Interviewer: What surface does this antibody Fv cover?

Designer: A patch of the HalOD1 output domain-containing protein from Halegenticoccus, where hydrophobic helical residues adjoin an acidic loop. All structures and changes in binding here are predicted, not measured.

Interviewer: The target sequence is: MPPAKSDTEAHHFSYAEEGEVSVDVVTAVAEVIGDDPLEMKPLRDVLDPDALDELIRSMADTEGTVSFELAGCEVSVRGDGGIVVYDDS

The starting Fv is: VH: QVQLVQSGAEVKKPGSSVKVSCKASGDTIDDYAISWVRQAPGQGLEWMGGILPIYGIPNYAPKFQDTVTITADKSTNTVYMEMRSLRSEDTAVYYCASRNQSEEPHSGFDPWGQGTLVTVSS VL: QSALTQPASVSGSPGQSITISCTGTSSDVGLLEYVSWYQQHPGKAPKLMIFDVSKRPSGVSNRFSGSKSGNTASLTISGLQVEDEADYYCSSNPGKKSDRVFGGGTKLTVL

A model of the two together, with the target as the first chain:
């Protein structure tokens, strides 16, 4: 199996409907990169965490997706409760 | 530049709990990771855990996982450390210390709070 | 005991250079990756002097320098001054392990 973009591994997480998805995103990325969340670059440097939370709530019951990069990982957040983190190592 | 001011000294009985506050001024705690470090009399520094206040995500040293709870109140720009089931060996100065998340990772703790003496005696 | 070993004390005269060592045990992989150094005067909070082995925070004198060789980090203070008399702690954080470790501390006495 040749790794090109194929070195990218997809890691699947979920978020609770009643929670703040930004919290689950930070937690998921920290898990994937194997670093202490206290030492990561902040999500706020990429986008407004409150705006992400609000946008995802508005996408409930849809198949919409929001994608961005955090700490060197591509992140996709789905309105259906899924978070996918792509490890580009 | 953020400044950290901690609550005053506490005297506690064994078996009780203590909750120490660390109030930030000059900047929002949302931009920082806040850690707690203690120092028993005549001893060195010991990291207990920390929190990302913006998300409420804590991380604890294994030794303190079961007895310490770190929380943040963004509306008052304050972080709290609560330690339960206190013993005499928990007598120490408890510091909060900050790291600006916009700085490079692992940039160390700067600044620190002034420290809070917690004395546990029967 | 700490996984970072420092000498209990060092001493020097004003104007001299001194070095404080911080040696990691071989049992902790990557222990010395992100070494910081803190100065603590009696009754005061620690102050960050060096981070990431050799970087100085803004406002810290260039008399303070840090280095690492093998499993030993070093803090060097040149042009020693009386106010440098304090306790010095090294610290390391090897990433996600969440076990930030401080050395046992070194008392610097200035004659």
């Amino acid at each position: 199996m040749p790794p090109a973009k194929s070195d990218t591994e997809a890691h699947h997480f979920s978020y609770a409907e009643e929670g703040e998805v930004s919290v689950d995103v930070v937690t998921a990325v920290a898990e994937v990169i194997g670093d202490d969340p206290l030492e990561m670059k902040p999500l706020r440097d990429v986008l407004d965490p409150d705006a992400l939370d609000e946008l995802i709530r508005s996408m409930a019951d849809t198949e919409g997706t929001v994608s961005f990069e955090l700490a060197g990982c591509e992140v996709s957040v789905r309105g259906d409760g899924g978070i996918v983190v792509y490890d580009d190592s | 530049q953020v400044q950290l001011v901690q609550s005053g000294a506490e005297v506690k009985k064994p078996g009780s709990s203590v909750k120490v506050s660390c109030k930030a001024s000059g900047d929002t705690i949302d931009d920082y990771a806040i850690s707690w470090v203690r120092q028993a009399p005549g001893q060195g520094l010991e990291w207990m855990g920390g929190i990302l206040p913006i998300y409420g995500i804590p991380n604890y040293a294994p030794k303190f996982q079961d007895t310490v709870t770190i929380t943040a109140d963004k509306s008052t720009n304050t972080v709290y450390m609560e330690m339960r089931s206190l013993r005499s060996e928990d007598t120490a100065v408890y510091y909060c210390a900050s790291r600006n998340q916009s700085e490079e990772p692992h940039s160390g703790f700067d600044p620190w709070g002034q420290g809070t003496l917690v004395t546990v005696s029967s | 005991q700490s996984a970072l070993t420092q000498p209990a004390s060092v001493s020097g005269s004003p104007g001299q250079s001194i070095t404080i060592s911080c040696t990691g045990t071989s049992s902790d992989v990557g222990l010395l990756e992100y070494v910081s150094w803190y100065q603590q005067h009696p009754g005061k909070a620690p102050k960050l002097m060096i981070f990431d082995v050799s970087k100085r925070p803004s406002g810290v004198s260039n008399r303070f320098s840090g280095s690492k060789s093998g499993n030993t980090a070093s803090l060097t203070i040149s042009g020693l001054q009386v106010e440098d008399e304090a306790d010095y702690y090294c610290s390391s954080n090897p990433g996600k392990k969440s076990d930030r470790v401080f050395g046992g501390g070194t008392k610097l006495t200035v004659l």

How are residues labelled?

Designer: Binder residues carry HC or LC, for heavy or light chain; the rest are the target's. Numbering is sequential along each chain.

Interviewer: What does HC R99K + HC E103T do?

Designer: HC Arg99 lies against Glu39, forms a salt bridge with it and hydrogen-bonds to the Leu38 backbone; HC Glu103 has no steady contact. The mutant ranks lower than the start. Lysine keeps only the salt bridge, suggesting that arginine's broader guanidinium group matters.

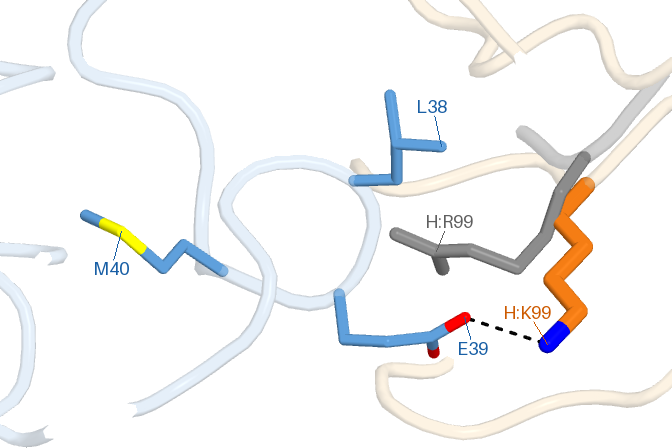
HC R99K near Leu38, Glu39 and Met40, with the old side chain gray, the new orange and the target blue. Dashes in these pictures mark polar contacts in a single prediction; the description keeps to bonds found in a majority of the models.

Interviewer: And HC D31G + HC A33G?

Designer: HC Asp31 pairs with Arg44, and HC Ala33 rests on Leu38. This is a predicted loss. The glycines merely graze Pro42 and Leu38, and despite new LC contacts with Glu39, packing elsewhere on Val26, Leu38 and Pro49 disappears. Removing both side chains may loosen the fit.

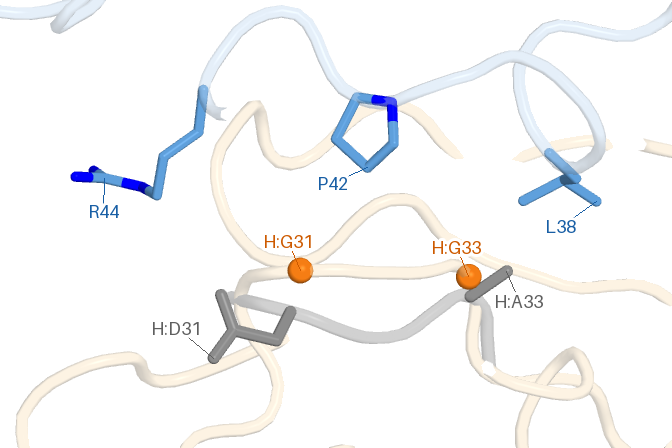
HC D31G + HC A33G near Leu38, Pro42 and Arg44.

Interviewer: What about HC I51F + HC P105N?

Designer: HC Ile51 just brushes Leu38, as HC Pro105 does Glu39. The mutant ranks far lower and cannot be placed reliably on the target. Such faint contacts don't explain that.

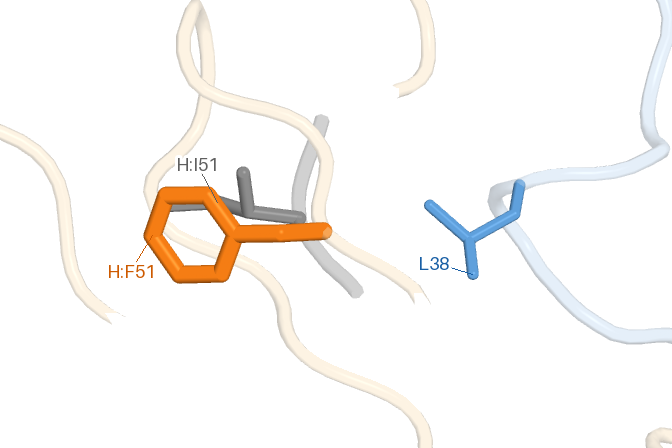
HC I51F beside Leu38.

Interviewer: How does HC G50A + HC Y55I fare?

Designer: HC Gly50 skims Leu38, while HC Tyr55 covers Val23, Val26 and Pro49. The pair is predicted to weaken binding greatly, leaving no dependable pose. Crowding near Leu38 or losing the aromatic ring could be responsible.

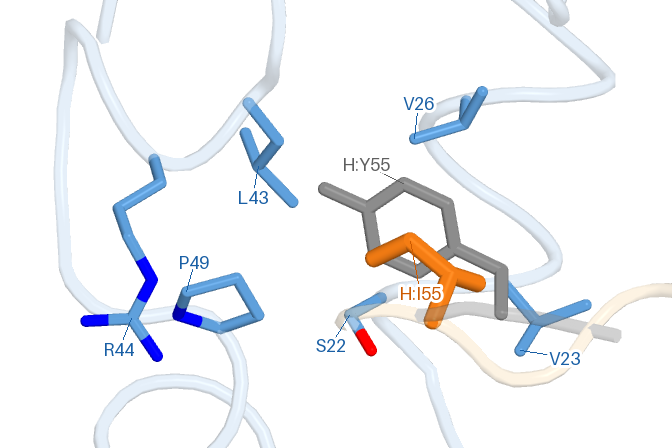
HC Y55I facing Val23, Val26, Leu43 and Pro49.

Interviewer: And HC I34V + LC R100K?

Designer: HC Ile34 makes no lasting contact; LC Arg100 forms a salt bridge with Glu39. This mutant ranks higher and becomes the best design so far. Lysine preserves the bridge, and a backbone hydrogen bond appears between HC Asp30 and Arg44. The HC loop may settle differently, but neither mutation can be credited alone.

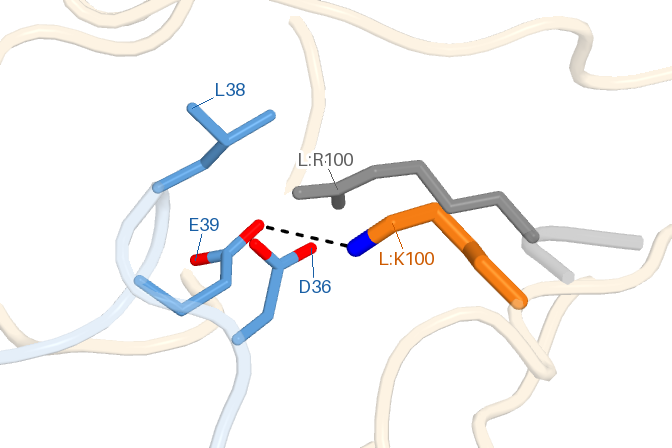
LC R100K near Asp36, Leu38 and Glu39.

Interviewer: On that background, what does HC D30E + HC N59K do?

Designer: HC Asp30 has that bond to Arg44; HC Asn59 hydrogen-bonds to Asp36 and touches Leu38. The mutant underperforms in silico. Lysine gains a salt bridge to Asp36 but leaves Leu38, glutamate hardly reaches Arg44, and HC Ile57 loses Pro37. The new charge pair apparently cannot compensate.

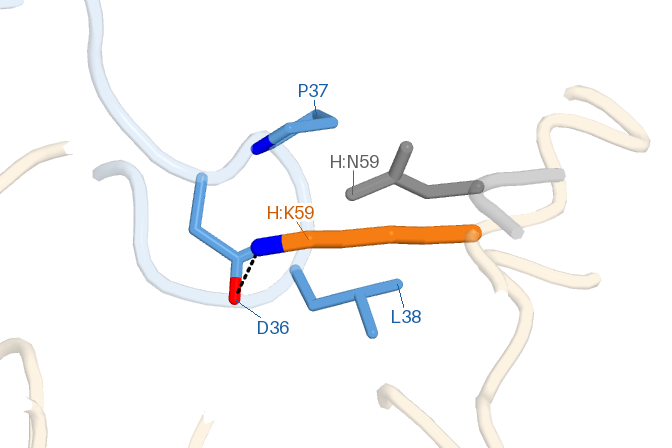
HC N59K beside Asp36, Pro37 and Leu38.

Interviewer: What happens with HC H106N + LC K97R?

Designer: In the best design so far, HC His106 hydrogen-bonds to Asp35 and holds Glu39 through packing and a backbone hydrogen bond; LC Lys97 pairs with Glu31. The mutations are expected to reduce affinity. Asparagine keeps Glu39 but loses Asp35, and arginine trades the salt bridge for contact with Pro37. Either lost polar link could matter.

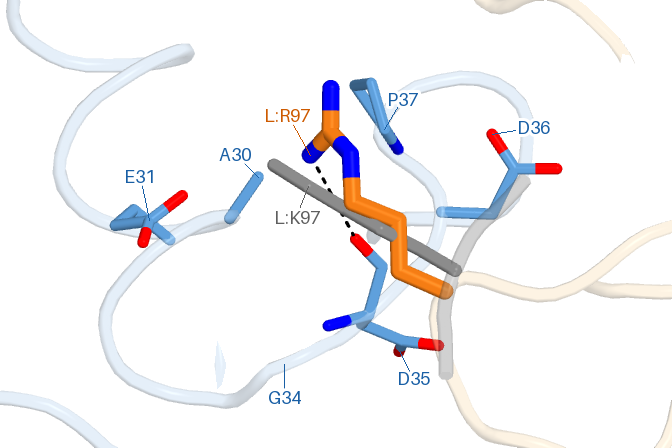
LC K97R near Glu31, Gly34 and Pro37.

Interviewer: And HC Q101L + HC H106S?

Designer: HC Gln101 leans on Pro42, while HC His106 engages Asp35 and Glu39. The result is a large predicted loss. No trustworthy pose emerges, so it is only a guess that serine is too short to reach both acids.

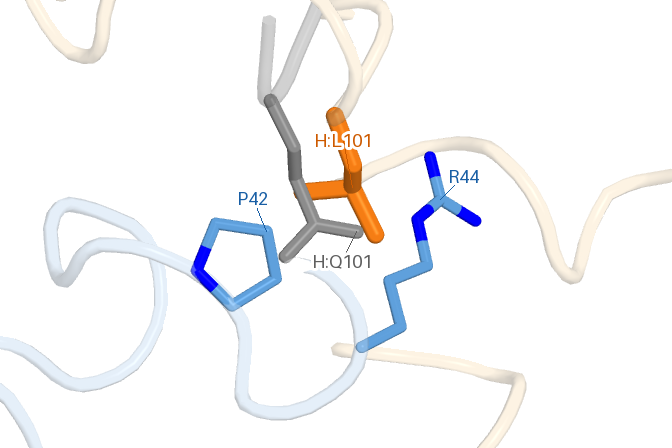
HC Q101L beside Pro42 and Arg44.

Interviewer: What about HC G50N + HC L52I?

Designer: HC Gly50 lies at the edge of Leu38, and HC Leu52 nestles against Pro37 and Leu38. This ranks far lower, with no convincing placement. Added bulk at the glycine, or isoleucine's branching near the backbone, may spoil a close fit.

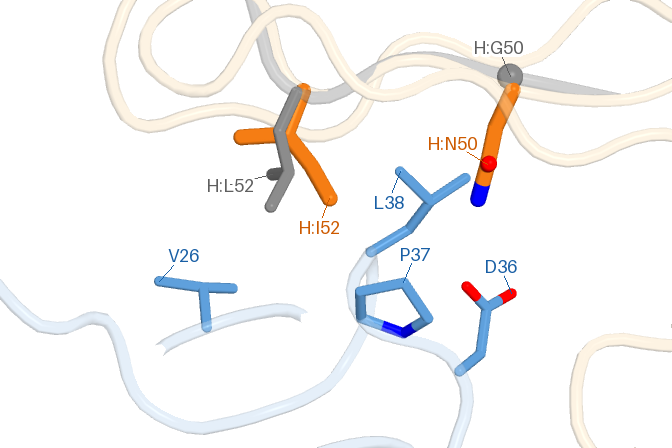
HC G50N + HC L52I laid onto the earlier design's pose, near Val26, Asp36, Pro37 and Leu38.

Interviewer: And HC G50N + HC R99S?

Designer: That replaces the same glycine, along with the arginine holding Leu38 and Glu39. It underperforms badly in silico, and its pose is uncertain. Every mutant enlarging HC Gly50 fares poorly, hinting at limited room, though each carries another mutation.

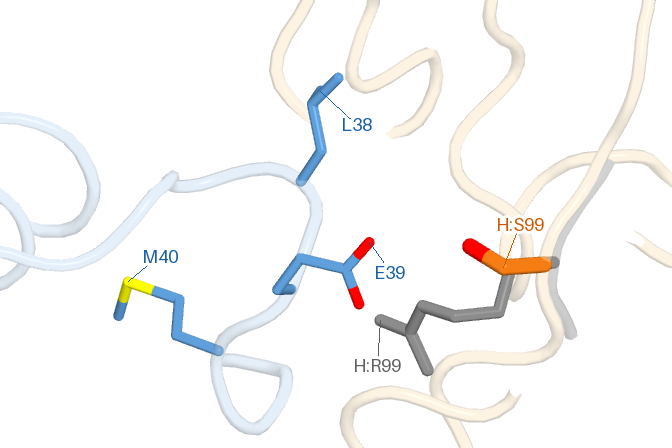
HC R99S laid onto the earlier design's pose, near Leu38, Glu39 and Met40.

Interviewer: What does HC Y55F do?

Designer: HC Tyr55 now contacts only Val23 and Val26. Removing its hydroxyl is predicted to strengthen binding, and the mutation is carried forward. Phenylalanine keeps both valines and adds Leu43 and Pro49, although the bond between HC Asp30 and Arg44 goes. A wholly nonpolar ring probably sits better in this hydrophobic patch, with no hydroxyl to strip of water.

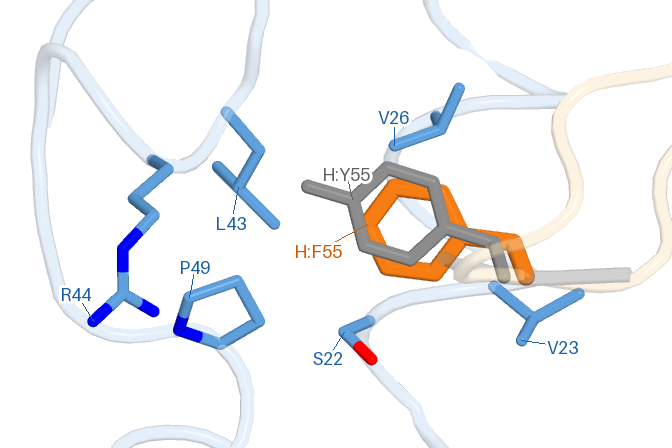
HC Y55F facing Val23, Val26, Leu43 and Pro49.

Interviewer: How about HC L52D + LC K100H?

Designer: HC Leu52 sits against Pro37 and Leu38; LC Lys100 pairs with Glu39. Affinity is expected to fall sharply, and no reliable complex is predicted. Aspartate would put charge against nonpolar residues, while mostly neutral histidine could forfeit the salt bridge.

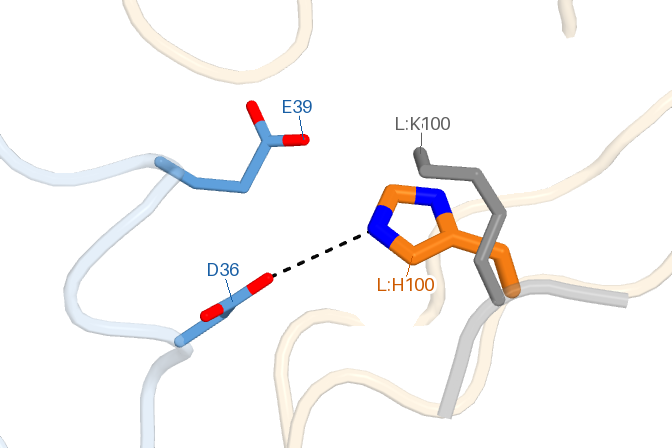
LC K100H near Asp36 and Glu39.

Interviewer: And HC H106E?

Designer: HC His106 still contacts Asp35 and Glu39. The mutant ranks lower. Glutamate finds no steady partner, and HC Arg99 stops packing against Glu39, though LC Asn93 picks that residue up. Repulsion from the acidic loop is the likely cause.

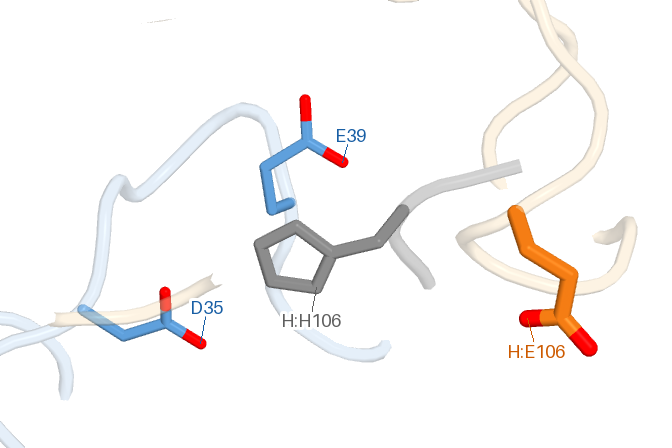
HC H106E beside Asp35 and Glu39.

Interviewer: What about HC I51V + HC H106R?

Designer: HC Ile51 only grazes Leu38, and HC His106 has those same acidic partners. This is a predicted gain, and both mutations stay. Valine's contact remains marginal, while arginine keeps the Glu39 contacts and forms a salt bridge with Asp35. LC Asn93 also hydrogen-bonds to Glu39. Positive charge plausibly helps, consistent with the asparagine, serine and glutamate mutants, but valine's share cannot be separated.

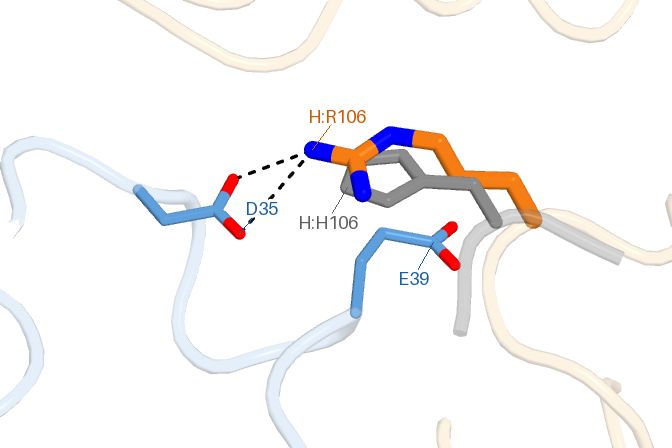
HC H106R beside Asp35 and Glu39.

Interviewer: And LC P57A?

Designer: LC Pro57 has no regular contact with the target. The mutant ranks about the same and is not kept. Alanine has none either, so the position probably matters little to the interface.

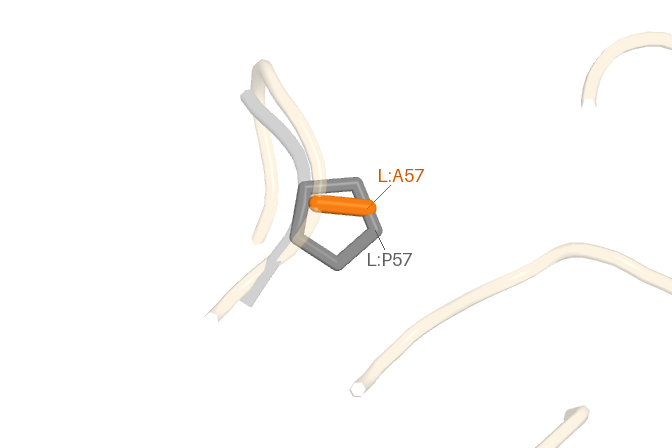
LC P57A, with no target residue close enough to draw.

Interviewer: Which design is best overall?

Designer: The one carrying HC I34V + HC I51V + HC Y55F + HC H106R + LC R100K. It ranks far higher than the start, with a confidently predicted interface.

Its sequence is: VH: QVQLVQSGAEVKKPGSSVKVSCKASGDTIDDYAVSWVRQAPGQGLEWMGGVLPIFGIPNYAPKFQDTVTITADKSTNTVYMEMRSLRSEDTAVYYCASRNQSEEPRSGFDPWGQGTLVTVSS VL: QSALTQPASVSGSPGQSITISCTGTSSDVGLLEYVSWYQQHPGKAPKLMIFDVSKRPSGVSNRFSGSKSGNTASLTISGLQVEDEADYYCSSNPGKKSDKVFGGGTKLTVL

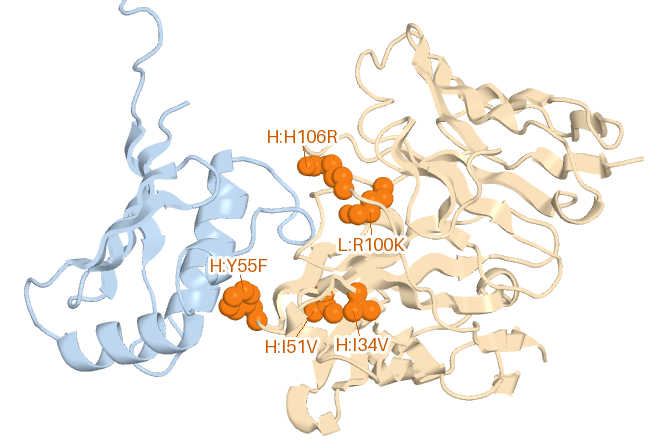
The final complex, target pale blue and binder pale orange, with side chains that differ from the start as orange spheres.

Interviewer: What does this target want from a binder?

Designer: The predictions favor positive side chains along the acidic loop: HC Arg106 at Asp35, HC Arg99 at Glu39, and LC Lys100 at Asp36 and Glu39. HC Asn59 and LC Asn93 add hydrogen bonds there, while acidic HC Asp31 meets Arg44 and HC Gln101 rests on Pro42.

They also favor a nonpolar ring, HC Phe55, against Val23, Val26, Leu43 and Pro49, with HC Ala33, HC Leu52 and HC Ile57 extending the hydrophobic cover over Pro37 and Leu38. They disfavor an acid at HC 106 and, less certainly because those mutations come in pairs, enlarging HC Gly50, shortening HC Arg99 or replacing HC Leu52.